# Side-chain swaps in a nanobody against a restriction endonuclease

The target was a restriction endonuclease from unclassified Eubacteriales, possibly a single domain of it.

Target sequence: MDGREFERFCAMLLQKNGFTKVQLTQASGDQGVDILAEKGGVQYAIQCKCYSSDLGNTPVQEVNAGRMIYGRHVGVVMTNRYFTRGAKEAAAQTNVLLWDRDTMKDFMRNI

Starting nanobody, numbered sequentially rather than by an antibody scheme: QVQLQESGGGLVQPGGSLRLSCAASGTIVSSSPFGWYRQAPGKERELVASIVFEDFIIYAESVEGRFTISRDNVKNTLYLQMNSLKPEDTAMYYCRDLFTNSWGQGTQVTVSS

Predicted structure:
């Protein structure tokens, strides 16, 4: 499964988990954002990463910048892997959530 | 056009084993998330197991540790190995390509003494 296919899978997971207005951006990684979605009045900008290793702080910085460009309340990095301590520290200082492999498995219970 | 054909169902005693197969055409089993679902009489269809990557798999709690989902990319076939079968596992079993929302016709599994 390549990065674009992973983005499609993530979008499907969000739709099955109560997110609305789920849209893939026109180009993968546009402004650091792959998916726009809403839930409970909160507007999300989401970057999807399908890597073979854990993610550092760079995706957190990218999606935080992208959420501001898209005018969204919260940024998210969503991955089939885990996050380093540096990524977690960066996210704690921003409006960015980290949805790791365990979070994705929870979403998969509703497919 | 996606076509999915399940096989391997049958009548088996409690504690027995079966291996279900889903032969796919018009789609590639390694390029799409796939799942096994089941439907018992009078019940809604439920997820049994889903595979996204070889190391990214989810099972229903009721089958975890007993069932194993896998795929053979050369044969383009999805499998469900079912061990320690119980009467509660009696159902029609379906495979599904989650991206295309395509379903097979199903294969019946009956667990009865």
């Amino acid at each position: 499964m390549d990065g674009r296919e992973f983005e499609r899978f993530c979008a499907m997971l969000l739709q099955k988990n109560g997110f609305t207005k789920v849209q893939l951006t026109q180009a993968s990684g546009d402004q650091g954002v792959d998916i726009l979605a809403e839930k409970g009045g909160v507007q999300y900008a989401i970057q999807c990463k399908c890597y073979s290793s854990d993610l550092g702080n760079t995706p957190v910085q990218e999606v935080n910048a992208g959420r501001m460009i898209y005018g969204r309340h919260v940024g998210v990095v969503m991955t089939n892997r885990y996050f380093t301590r540096g990524a977690k520290e960066a996210a704690a200082q921003t409006n960015v959530l980290l949805w790791d492999r365990d979070t994705m498995k929870d979403f998969m219970r509703n497919i | 056009q996606v076509q999915l054909q399940e096989s391997g169902g049958g009548l088996v005693q409690p504690g027995g084993s079966l291996r279900l197969s889903c032969a796919a055409s018009g789609t590639i089993v390694s390029s799409s998330p796939f799942g096994w679902y089941r439907q018992a009489p009078g019940k809604e269809r439920e997820l049994v197991a889903s595979i996204v990557f070889e190391d990214f798999i989810i099972y229903a709690e009721s089958v975890e540790g007993r069932f194993t989902i896998s795929r053979d990319n050369v044969k383009n076939t999805l499998y469900l190995q079912m061990n320690s079968l119980k009467p509660e596992d009696t159902a029609m079993y379906y495979c599904r390509d989650l991206f295309t929302n395509s379903w097979g016709q199903g294969t019946q599994v009956t667990v009865s003494s």

Every structure and outcome below was computed, and none was measured in an experiment.

## 1. F53->S + D55->L + I58->T

The three CDR2 swaps F53->S + D55->L + I58->T gave a better predicted binder. D55 had formed a salt bridge with target R81 and a backbone hydrogen bond to target R101. L55 instead lay against the target's C50, Y51 and S52 loop, its backbone bonding to target N80, while binder I57 took over the R101 bond. The smaller S53 kept only M1 of its target partners M1, F6, C50 and N80, and T58 kept target M108 but lost K105.

Leucine's nonpolar fit may have outweighed these losses, although no swap was isolated. This design became the template, the basis for further swaps.

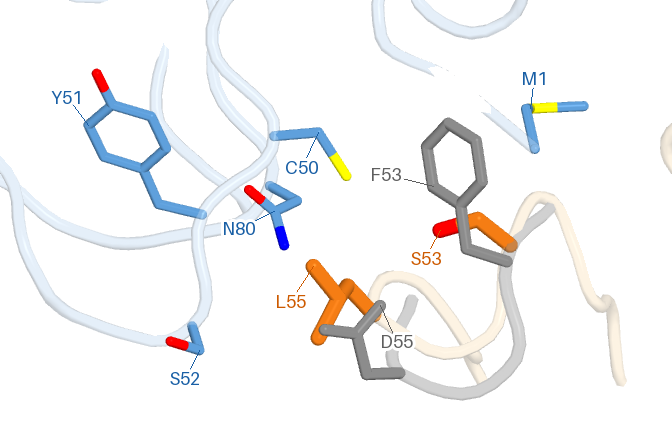
D55->L and F53->S near target M1, C50, Y51, S52 and N80, with the old binder laid onto the new pose, old side chains gray, new ones orange and target residues blue. The close-ups each come from a single predicted structure, whose polar contacts are dashed; a bond that most other predictions lack is treated as absent in the text.

## 2. F34->M

Predicted affinity decreased with F34->M in CDR1. Neither side chain made steady contact with the target, so the contacts did not explain the result. An indirect effect on the nanobody's fold was possible.

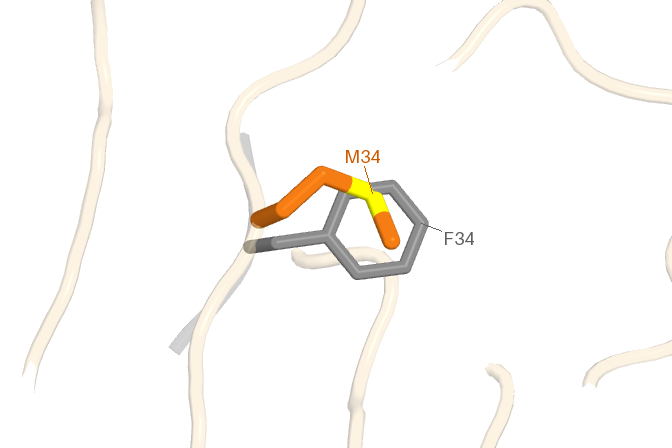
F34->M, with no target residue close enough to draw.

## 3. S31->D + L55->D + T58->L

S31->D + L55->D + T58->L caused a large predicted loss, and the model could not place the binder reliably. In the template, S31 had grazed target E5, L55 had covered the target's C50–S52 loop, and T58 had touched target M108. Repulsion between D31 and E5, or removal of the leucine at 55, could have contributed.

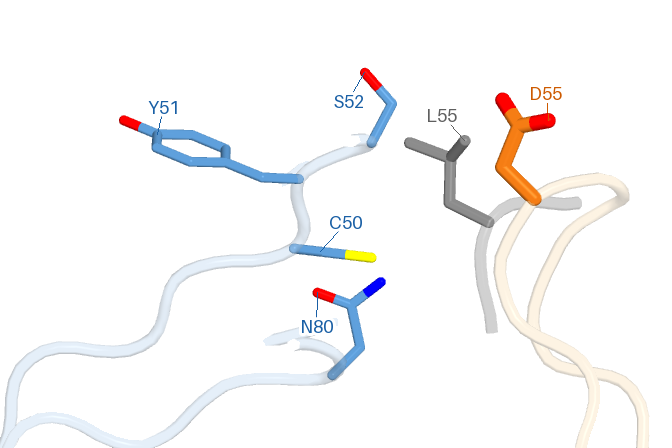
L55->D near target C50, Y51, S52 and N80, with the variant laid onto the template's pose.

## 4. S31->L + P33->G + L98->V

With S31->L + P33->G + L98->V, the nanobody was much less likely to bind, by the model, and its position became uncertain. P33 had rested on target M1 and F9, and L98 on target I111. Glycine removes proline's ring and rigidity, and valine shortens the reach of CDR3. Either might have mattered, as might the added bulk beside target E5.

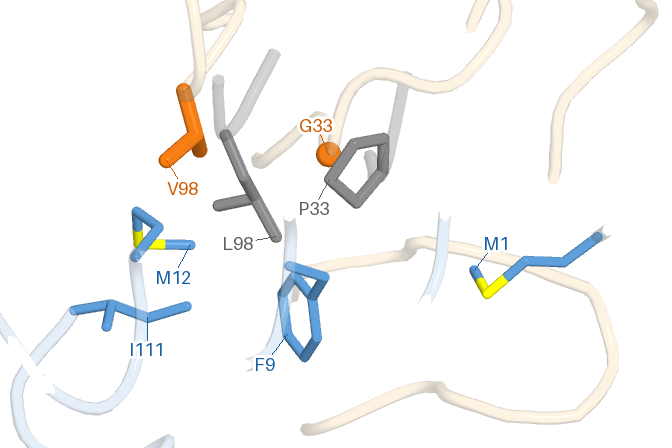
L98->V and P33->G near target M1, F9, M12 and I111.

## 5. T58->R

T58->R alone was computed to be strongly unfavorable, leaving no dependable binding geometry. T58 had sat against target M108, on a helix that also carries R101 and K105. Another positive charge beside those basic residues was a plausible cause, despite nearby acidic ones.

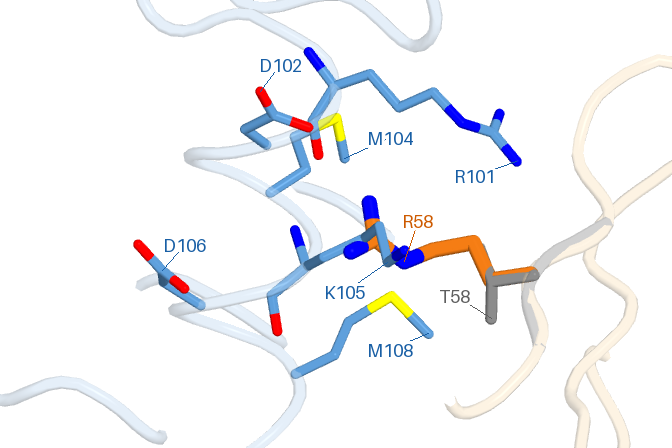
T58->R near target R101, D102, M104, K105, D106 and M108, with the variant laid onto the template's pose.

## 6. S31->P

The CDR1 swap S31->P made a poorer predicted binder. Serine had only brushed target E5, whereas proline pressed against both M1 and E5. Binder T58 also gained target K105, while binder V52 lost M1. The added contact brought no benefit, perhaps because proline constrained the loop.

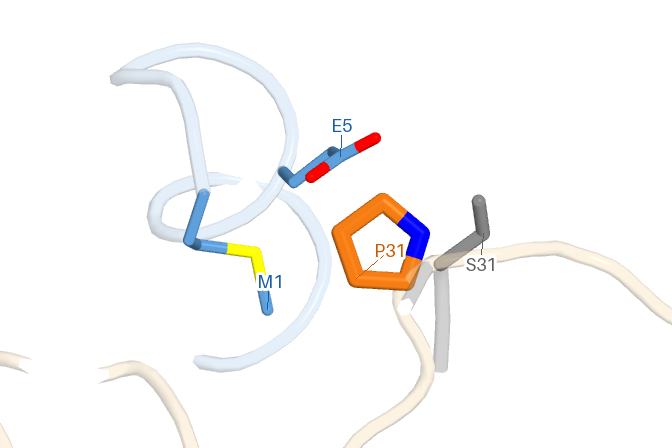
S31->P near target M1 and E5.

## 7. F99->M

F99->M in CDR3 produced a predicted gain. Phenylalanine had contacted target R8 and F9, and methionine kept both while reaching M12 on the same helix. Its flexible, nonpolar chain may have followed this surface better than a rigid ring. Target F6 exchanged binder F56 for V52, and binder T58 gained target K105. The swap was carried into the template.

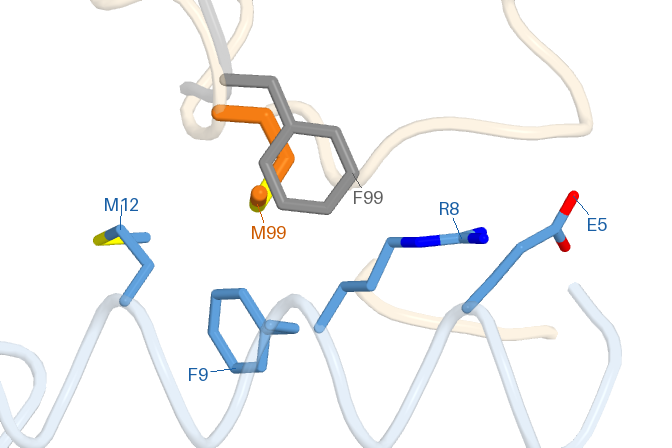
F99->M near target E5, R8, F9 and M12.

## 8. T58->W

T58->W left predicted affinity essentially unchanged. T58 had leaned on target K105, whereas tryptophan covered K105 and M108 and hydrogen-bonded to the K105 backbone. Binder framework residues Y37 and L47 gained contact with target I111, but hydrogen bonds from binder S30 to target M1 and binder R96 to target I111 disappeared.

These changes may have canceled out, and the template kept T58. Tolerance of so large a ring suggested that arginine's problem had been charge rather than size.

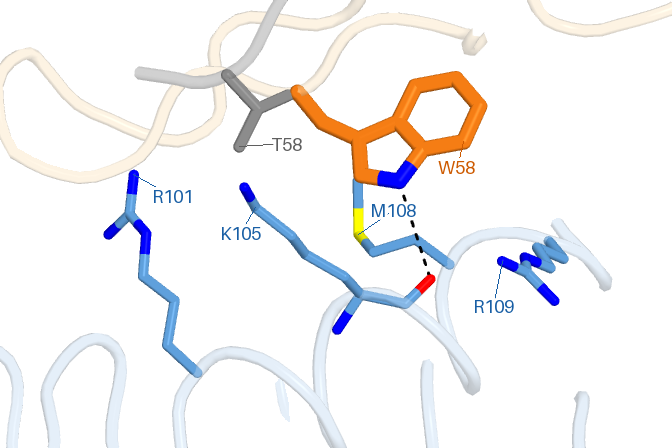
T58->W near target R101, K105, M108 and R109.

## 9. L55->G + T58->L + M99->F

L55->G + T58->L + M99->F yielded a far poorer predicted binder. Glycine gave up the target's C50–S52 loop, and its backbone bonded to target R101 instead of N80. L58 added target M108, and F99 traded target M12 for M1 and E5. Binder V52, S53 and R96 also lost interactions. The bare loop and the reversal of the favorable methionine swap were both plausible contributors.

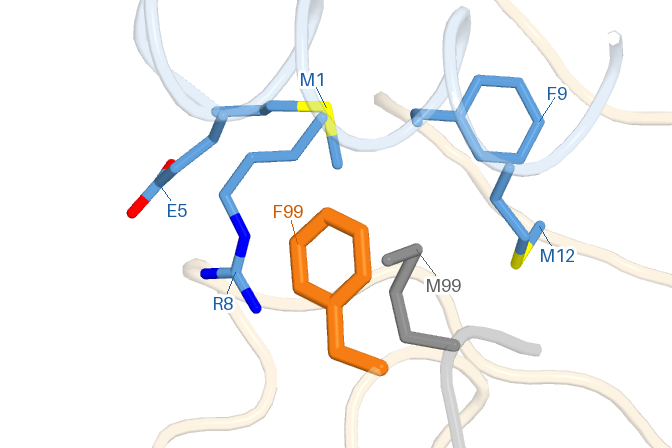
M99->F near target M1, E5, R8, F9 and M12.

## 10. L98->F

Predicted affinity increased with L98->F in CDR3. Both side chains rested on target I111, so no new partner explained the gain. The broader aromatic ring may have covered that nonpolar residue more fully. F98 joined the template.

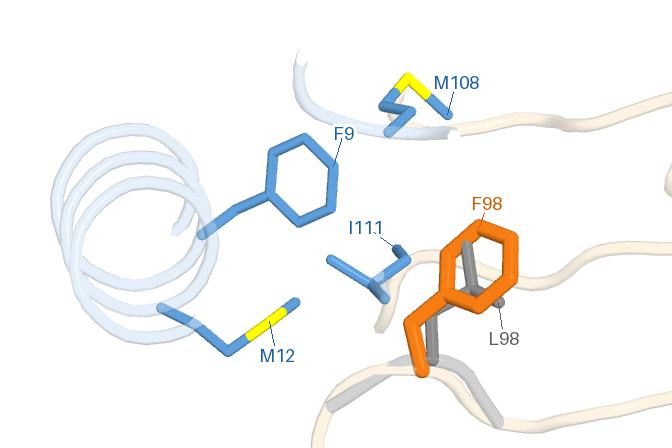
L98->F near target F9, M12, M108 and I111.

## 11. S31->R

S31->R was computed to be unfavorable. Serine had lightly touched target M1 and E5, while arginine lay against E5 without forming a salt bridge, despite their opposite charges. Together with the proline result, this suggested that closer contact with E5 was not useful in itself.

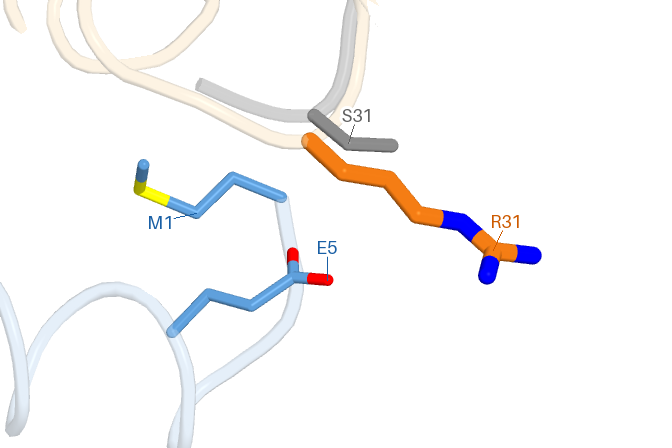
S31->R near target M1 and E5.

## 12. V52->Y

Predicted affinity fell sharply with V52->Y in CDR2, and the model found no convincing arrangement of the complex. Valine had nestled among target F6, F9 and M108, a nonpolar patch spanning two helices. Tyrosine was probably too large for this space, and its hydroxyl would have been costly to bury.

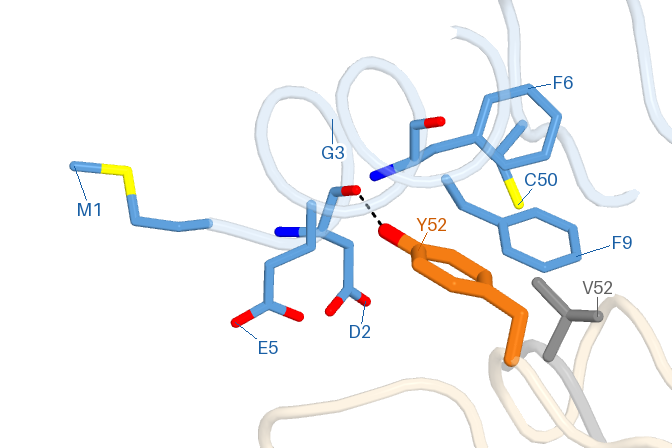
V52->Y near target M1, D2, G3, E5, F6, F9 and C50.

## 13. S30->G + S50->E + T58->S

S30->G + S50->E + T58->S brought a large predicted loss, with no trustworthy placement of the binder. S30 had shared a backbone hydrogen bond with target M1, S50 had skimmed target M108, and T58 had met target K105. A looser CDR1, a charge beside nonpolar M108 or the missing threonine methyl could each have been responsible.

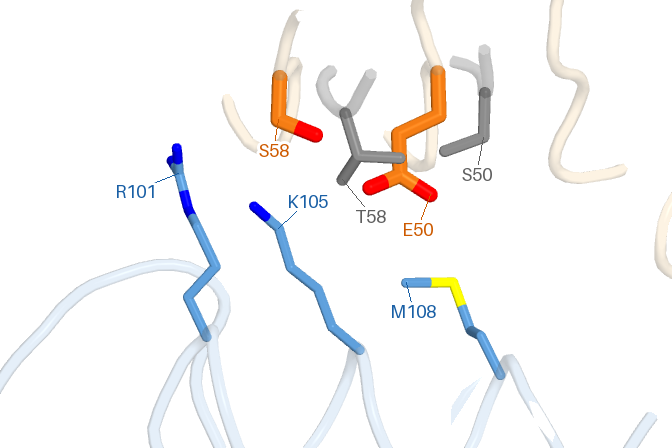
T58->S and S50->E near target R101, K105 and M108.

## 14. L55->T

L55->T made the nanobody far less likely to bind, by the model. Threonine hydrogen-bonded to target N80 but lost leucine's contacts with target C50, Y51 and S52. Binder F56 also lost target M108, although binder F98 gained target F9. This single swap supported the inference that position 55 needed nonpolar reach, which a short polar side chain could not supply.

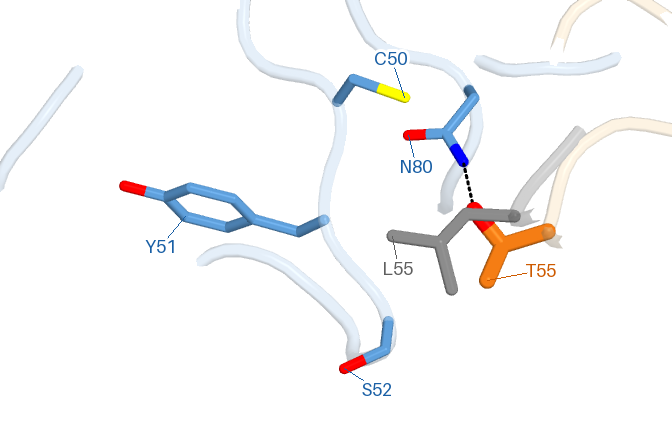
L55->T near target C50, Y51, S52 and N80.

## 15. F56->W

The CDR2 swap F56->W was computed to be highly unfavorable. Tryptophan retained phenylalanine's target partners N80, R101, M104 and M108 and added F6, while binder S31 gained a hydrogen bond to target E5. However, binder T58 lost target K105, and binder R96 lost its bond to target I111. The larger ring may have displaced the rest of the interface.

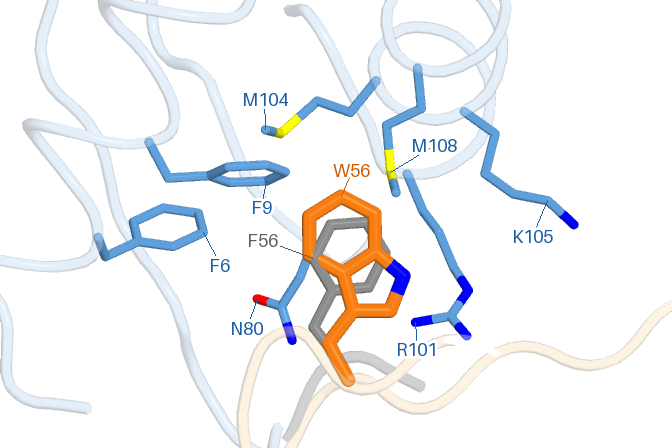
F56->W near target F6, F9, N80, R101, M104, K105 and M108.

## 16. S50->F + L55->A + F98->I

S50->F + L55->A + F98->I gave a much poorer predicted binder whose docking remained unresolved. The swaps put a bulky ring where S50 had just reached target M108, shortened the side chain covering the target's C50–S52 loop, and removed the ring from target I111. The last two altered positions already shown to be sensitive, but their shares of the loss could not be separated.

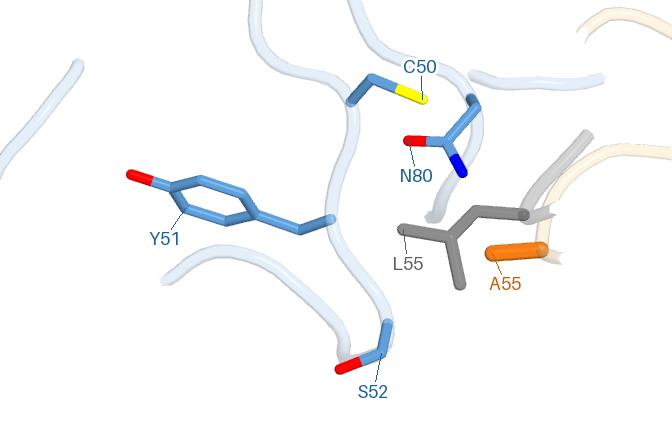
L55->A near target C50, Y51, S52 and N80, with the variant laid onto the template's pose.

## 17. S50->G + S53->L + R96->K

S50->G + S53->L + R96->K was computed to be roughly neutral. G50 lost a marginal contact with target M108, and L53 added target F6 and C50 to M1. K96 only grazed target I111, whose backbone now bonded to binder Y37 instead of R96. With other contacts reshuffled nearby, gains and losses may have balanced. The template was retained.

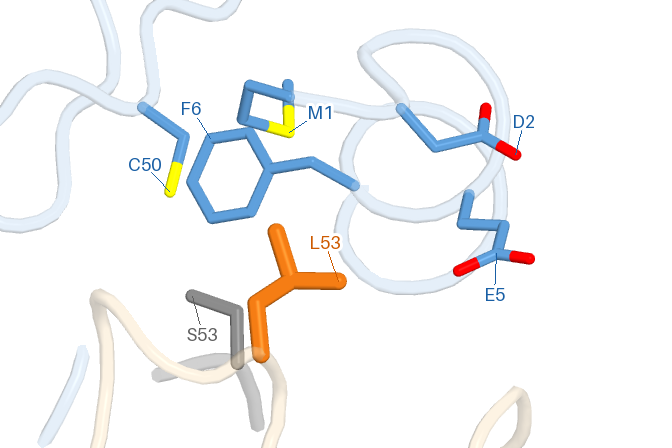
S53->L near target M1, D2, E5, F6 and C50.

## What the predictions favored

Design 10 was the best overall, carrying F53->S + D55->L + I58->T + L98->F + F99->M. It was a far better predicted binder than the starting nanobody, although its modelled interface was only moderately confident.

Final sequence: QVQLQESGGGLVQPGGSLRLSCAASGTIVSSSPFGWYRQAPGKERELVASIVSELFITYAESVEGRFTISRDNVKNTLYLQMNSLKPEDTAMYYCRDFMTNSWGQGTQVTVSS

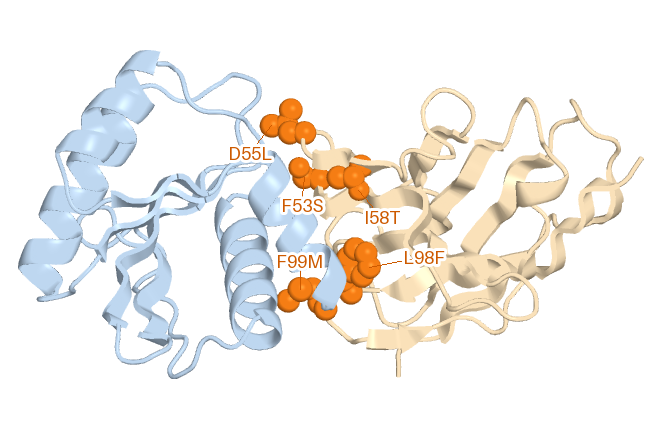
The final complex, with the target pale blue, the binder pale orange and side chains that differ from the start as orange spheres.

The predictions favored closely sized nonpolar side chains in CDR2 and CDR3. On the binder, these were a compact V52 against target F6, F9 and M108; L55 across the target's C50–S52 loop; and F56 against target N80, R101, M104 and M108. CDR3 did best with aromatic F98 on target I111 and flexible M99 along target R8, F9 and M12. Binder P33 covered target M1 and F9, and hydrogen bonds linked binder S30, L55, I57 and R96 to target M1, N80, R101 and I111, respectively. Binder position 58 accepted uncharged residues as different as threonine and tryptophan.

The predictions argued against larger rings at binder positions 52 and 56, a short side chain at 55, arginine at 58, proline or arginine at 31, and methionine at 34. Extra contacts alone did not reliably improve predicted binding to this target.